# Side-chain replacements in a minibinder against a sea anemone C-type lectin domain

This site, on a C-type lectin domain-containing protein from Actiniaria, posed a problem of mixed chemistry. Acidic and amide groups, which are costly to strip of water, lay alongside aromatic, aliphatic and basic side chains, and a 72-residue minibinder had to accommodate them together. All structures and binding outcomes described here were predicted by computation, and none came from an assay.

Target sequence: MAKKTLLLLALVLMNNVMLFAQSKNLPLVKKSFRRRHVTYLPCPNDWVSYKGSPSCYKVPRRLTNSWFDARKSCIAMGSDLVKISSDQENDFVALLAHSYFPVTTHLIYQAAWIGLISDTKRIFSWVDATKLAGQFTNWHKGEPNNAVKNEDCAVIYIDSRKTWNDVPCKWVKIPYICEKERA

Starting binder sequence: MNYEELLKKYFTEDEKKKLKELIDKVRSQGGKKKMTSTDEKKILHLIFKVFERNGAPDSEYDTFVRQVVKKL

Modelled complex:
Amino acid sequence: MAKKTLLLLALVLMNNVMLFAQSKNLPLVKKSFRRRHVTYLPCPNDWVSYKGSPSCYKVPRRLTNSWFDARKSCIAMGSDLVKISSDQENDFVALLAHSYFPVTTHLIYQAAWIGLISDTKRIFSWVDATKLAGQFTNWHKGEPNNAVKNEDCAVIYIDSRKTWNDVPCKWVKIPYICEKERA
Amino acid sequence: MNYEELLKKYFTEDEKKKLKELIDKVRSQGGKKKMTSTDEKKILHLIFKVFERNGAPDSEYDTFVRQVVKKL
């Protein structure tokens, strides 16, 4: 009994400790009754994720020229437009959308709608109402610049750039990226 | 419809001149490989405004944009 319990703890420690005990900033005291790691259900069919993400992602095989139509589509699937909180998430969603739309016929086709929108004062917020100020950003050099006025929505380039650009909320037909929490 | 036919169908003379100026600027800077996001936005925004104003089908818009990209 004690040997089996010790073996179980060792297996948990080996599987997870190599990922974060060497991280030195994740003290073992967090092992009390709190989650040492979250157990996620698999993503639903047609939804994908990456290791360590609390989310499932989908790039629907359709295009829209409207950020609002893209958002409605995501909401209809029990999700919303993607909120990008890290470099890892940024690269994953850009590569995911590229895998579905690797060929483009115009300049903006190498982009996808993301869940970022501004108000009349140019204050950007994610679709969950989190303000962008003080958070991870990946704006393309010189963006946001409101270059053609009323650029209140955002896209991510899905080519090698993977940076963000402010654009009109109704503009060109491009893909979009949906995100929902793992159950 | 080809590029010249769509240009004649939907663009005013001032819009044709502006589109040419935008395309020529990008070409003089080294073409599509060197195009800034601002120039990209200006080109696509002009085309979108013209086609939306005229109620043009998406297929004609997509065709025209493809032809513009070939010129860059």

Each trial made one replacement in the binder and was compared with the parent sequence, meaning the best design up to that point.

## Trial 1: F48->K

Binder F48, in helix 3, rested against target K170 and W171. The verdict on F48->K was greatly improved predicted binding, and the replacement was carried forward. Lysine kept only the W171 contact, and binder E52 lost its salt bridge to K170. These losses did not explain the gain, although a flexible, charged chain may have suited the position better.

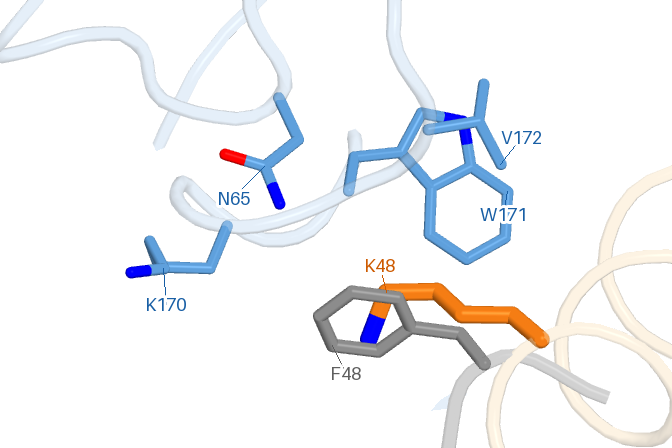
F48->K near target K170, W171 and V172, with the old side chain gray, the new one orange and target residues blue. These views use one predicted model apiece and draw its polar contacts as dashes; the description keeps to bonds found in a majority of the models.

## Trial 2: K41->I

Binder K41 formed salt bridges with target E143, E151 and D166, hydrogen-bonded to N145, N165 and the D166 backbone, and touched W171. With K41->I, predicted engagement was severely impaired. No reliable bound structure emerged, probably because isoleucine could not compensate the acidic cluster.

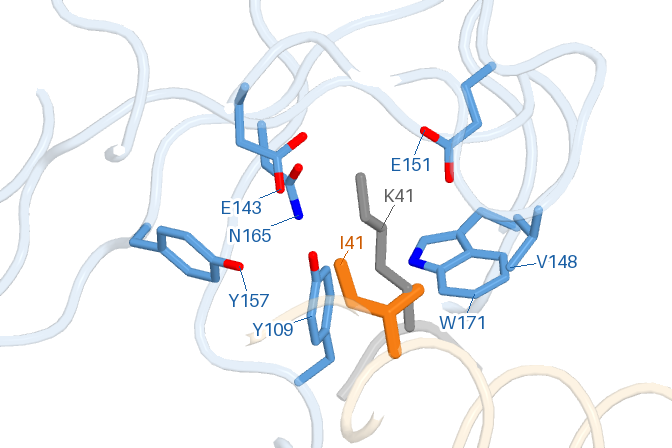
K41->I, overlaid on the parent pose, near target E143, E151 and N165.

## Trial 3: S37->M

Binder S37, in helix 3, hydrogen-bonded to target E143. When S37->M was made, computed binding fell sharply. Methionine contacted target H140, E143, Y157 and N165, and binder V69 reached target I108, but this packing apparently could not offset the lost hydrogen bond.

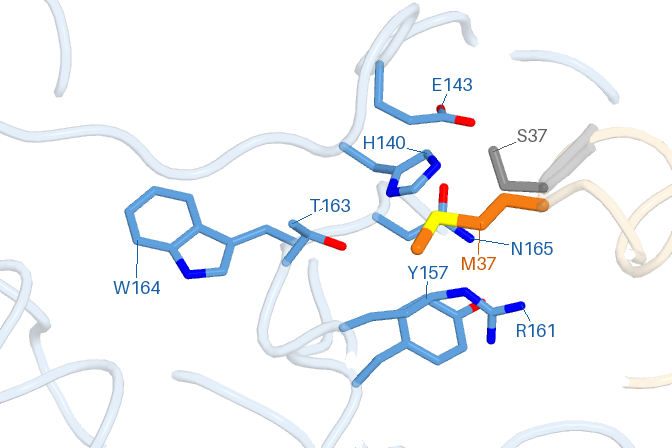
S37->M among target H140, E143, Y157 and N165.

## Trial 4: K48->Y

Binder K48 lay against target W171. The prediction for K48->Y was much weaker binding. Tyrosine touched K170 and W171, as phenylalanine had, while binder L44 and V69 gained contacts with target V172 and I108, respectively. Lysine's charge or flexibility may have mattered more than added packing.

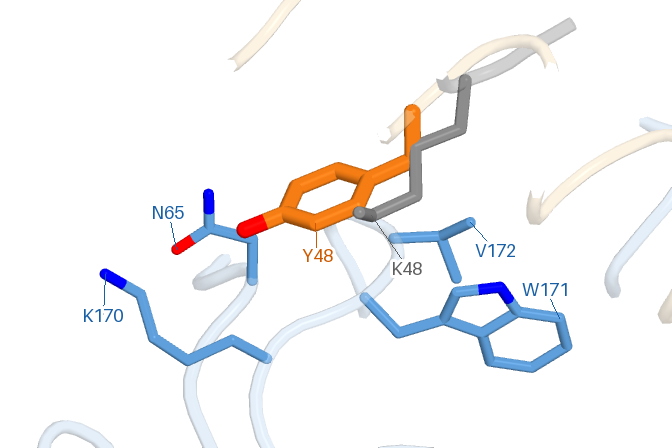
K48->Y beside target K170, W171 and V172.

## Trial 5: S37->Y

This replacement put an aromatic ring where binder S37 hydrogen-bonded to target E143. With S37->Y, engagement was expected to suffer greatly. Tyrosine spread over target H140, E143, Y157, R161 and N165 and hydrogen-bonded to T163, seemingly a poor substitute for the bond to E143.

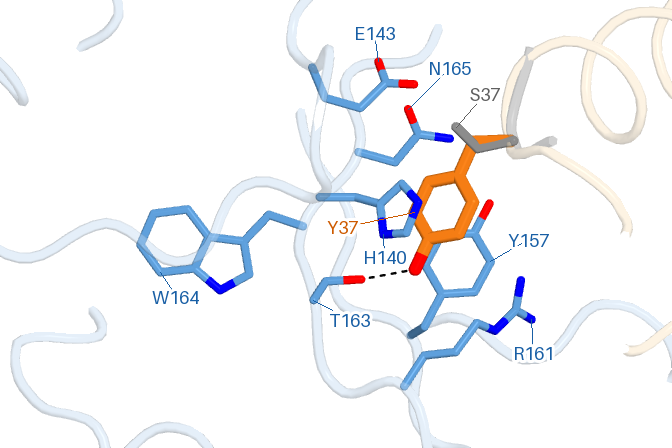
S37->Y among target H140, E143, Y157 and T163.

## Trial 6: S37->T

Binder S37, the hydrogen-bond partner of target E143, received an extra methyl group. On making S37->T, predicted binding went up, and the variant became the parent sequence. Threonine retained the bond and added contacts with target H140 and Y157, a combination that probably accounted for the gain.

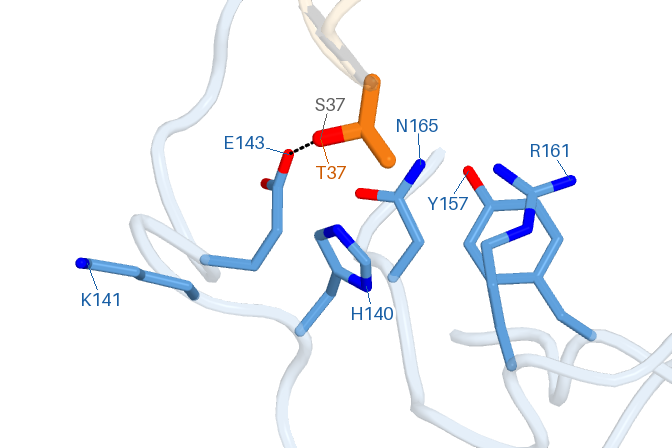
S37->T beside target H140, E143 and Y157.

## Trial 7: T37->H

Binder T37 touched target H140 and Y157 and hydrogen-bonded to E143. The computed verdict on T37->H was greatly reduced binding. Histidine kept both ring contacts but bonded to target R161 instead, again suggesting that a small hydroxyl-bearing residue paired with E143 was preferred.

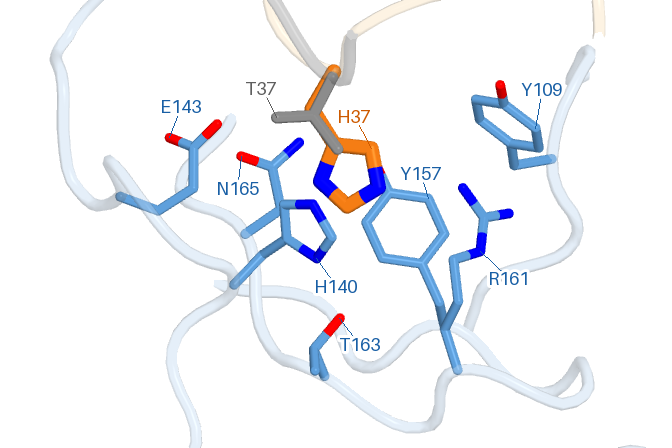
T37->H near target H140, E143, Y157 and R161.

## Trial 8: K48->I

Binder K48 had target W171 as its packing partner. Once the binder took on K48->I, its modelled engagement was impaired. Isoleucine touched W171 and V172, and binder L44 also reached V172, so added hydrophobic contact again appeared insufficient to make up for losing lysine.

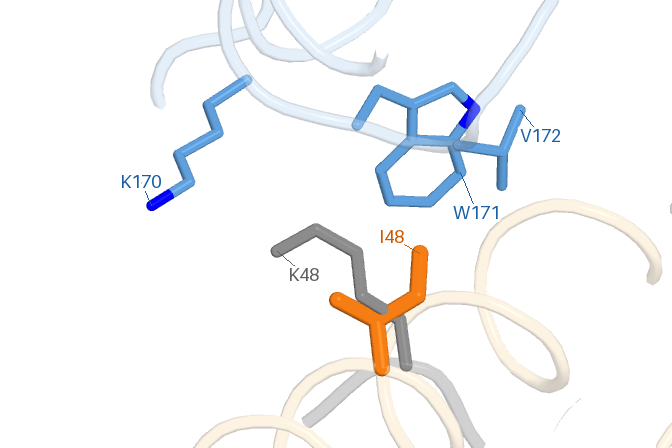
K48->I next to target K170, W171 and V172.

## Trial 9: E40->D

Binder E40, in helix 3, leaned on target Y109, hydrogen-bonded to Y157 and formed a salt bridge with R161. With E40->D, predicted binding dropped steeply, and the binder could not be placed with confidence. Aspartate preserved the charge but, being one methylene shorter, probably lacked the reach.

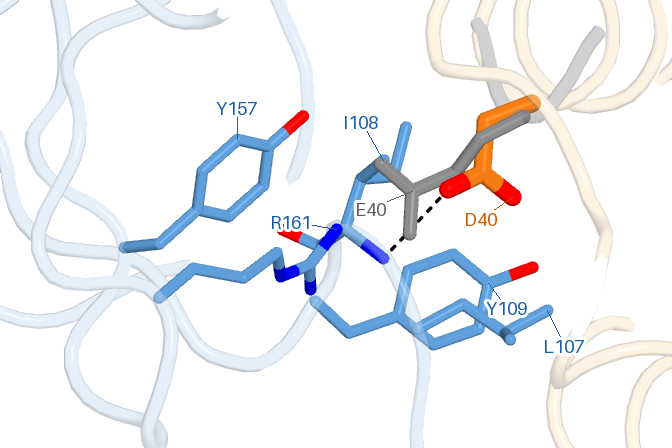
E40->D near target Y109, Y157 and R161.

## Trial 10: T38->N

Binder T38, in helix 3, hydrogen-bonded to target N145. The prediction for T38->N was far weaker binding. Asparagine also bonded to N145, so the contacts left the loss unexplained.

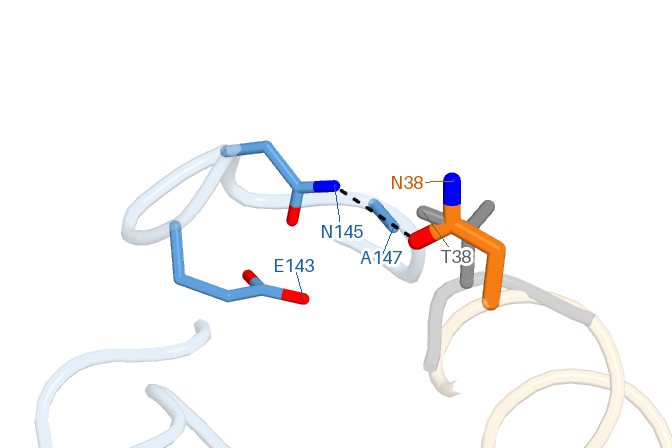
T38->N beside target E143, N145 and A147.

## Trial 11: K42->N

Binder K42, in helix 3, only grazed target V148. With K42->N, computed engagement was strongly impaired. Asparagine made equally marginal contact, so the cause may have lain in the lost charge or in asparagine's low helix propensity.

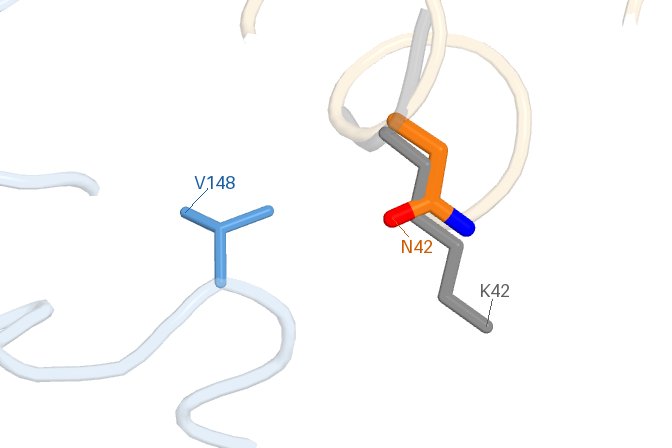
K42->N near target V148.

## Trial 12: E40->L

This replacement removed the carboxylate of binder E40, the residue that engaged target Y109, Y157 and R161. When E40->L was made, predicted binding fell greatly. No dependable complex was obtained, plausibly because leucine could supply neither the hydrogen bond nor the salt bridge.

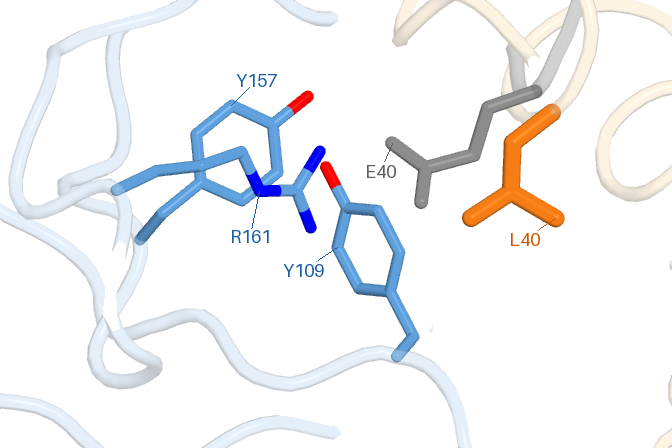
E40->L, overlaid on the parent pose, near target Y109, Y157 and R161.

## Trial 13: L44->G

Binder L44 sat against target Y109 and W171. The verdict on L44->G was much reduced modelled binding. The glycine backbone hydrogen-bonded to Y109, and binder E40 and R66 gained packing against target Y157 and T105, respectively. Lost hydrophobic cover of the rings, and perhaps a looser helix 3, likely outweighed these additions.

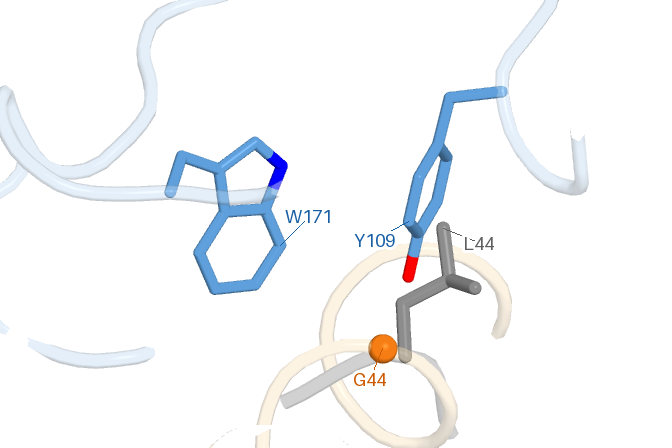
L44->G beside target Y109 and W171.

## Trial 14: T38->E

An acid replaced binder T38, the hydrogen-bond partner of target N145. With T38->E, engagement was predicted to be severely impaired, and the bound arrangement was uncertain. Target E143 may have repelled glutamate, although the asparagine result suggested that threonine's compact shape also mattered.

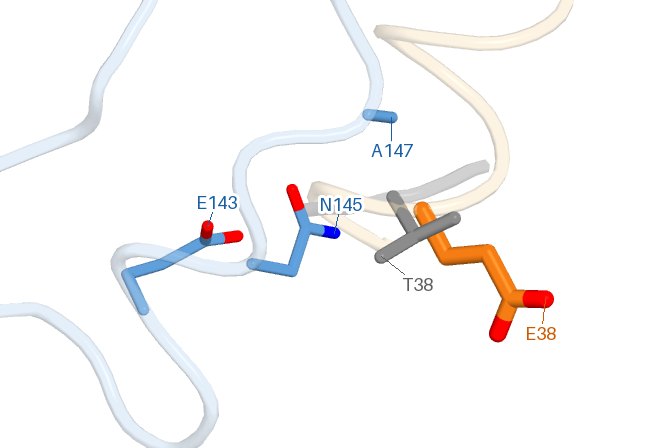
T38->E near target E143, N145 and A147.

## Trial 15: K48->H

An imidazole was introduced where binder K48 met target W171. On making K48->H, computed binding went down sharply. Histidine kept that contact and added a hydrogen bond to the W171 backbone, so the contacts offered no explanation. Like the other alternatives here, it lacked lysine's flexibility and full positive charge.

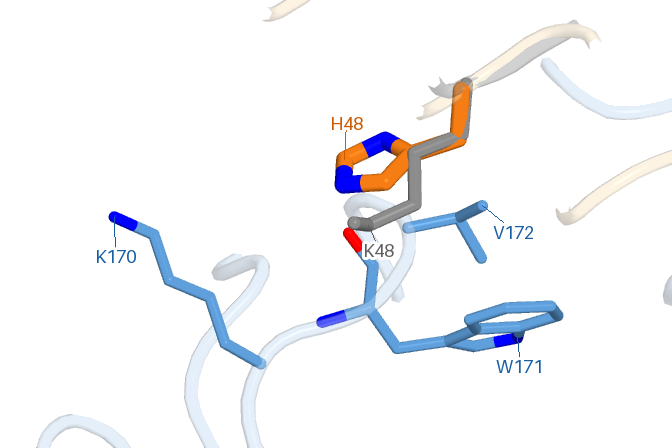
K48->H beside target K170, W171 and V172.

## Trial 16: Y61->F

Binder Y61, in helix 4, scarcely reached target V172. The verdict on Y61->F was improved predicted binding, and the replacement was retained. Phenylalanine settled against V172, probably because a ring without the hydroxyl better matched this nonpolar side chain.

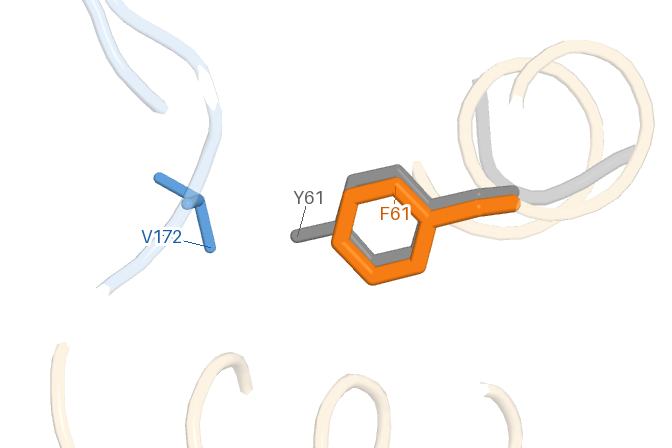
Y61->F next to target V172.

## Trial 17: T37->Y

In the new parent sequence, T37 still touched target H140 and Y157 and hydrogen-bonded to E143. With T37->Y, modelled engagement was greatly impaired. Tyrosine repeated its contacts from trial 5, including the bond to target T163, and binder T38 gained contact with target A147. Losing the E143 hydrogen bond remained the likely cost.

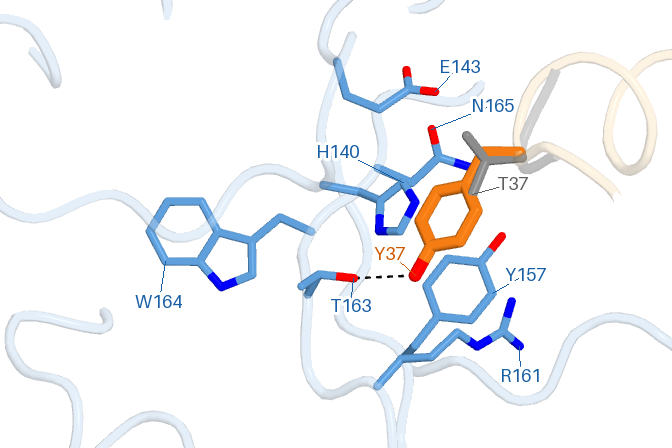
T37->Y among target H140, E143, Y157 and T163.

## Final design and preferences of the site

The best design combined F48->K, S37->T and Y61->F. It was predicted to bind far better than the starting sequence, and its interface was modelled with confidence.

Final binder sequence: MNYEELLKKYFTEDEKKKLKELIDKVRSQGGKKKMTTTDEKKILHLIKKVFERNGAPDSEFDTFVRQVVKKL

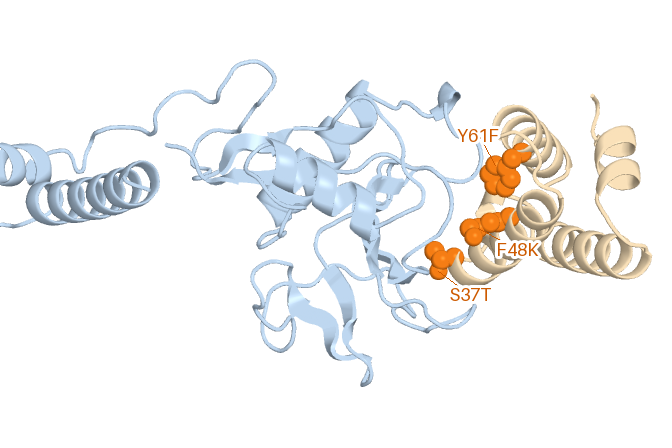
The final complex, with the target pale blue, the binder pale orange and side chains differing from the start as orange spheres.

The predictions favored an interface carried by binder helix 3, with closely matched polar groups. These were lysine at 41 for target E143, E151 and D166, glutamate at 40 for Y157 and R161, threonine at 37 for E143, and threonine at 38 for N145. Lysine was also preferred at binder positions 42 and 48, for reasons the contacts did not establish.

Nonpolar side chains were favored at binder position 44, where leucine covered target Y109 and W171, and at 61, where phenylalanine met V172. Binder H45, D58, V65 and V69 also touched the target but were not varied.

The predictions argued against larger residues at 37 or 38, a shorter or nonpolar residue at 40, loss of the charge at 41, asparagine at 42, glycine at 44, and rings or isoleucine at 48. Added packing was favored where it left the polar pairings of helix 3 intact, as with T37 and F61, but more contact alone was a poor guide to predicted binding.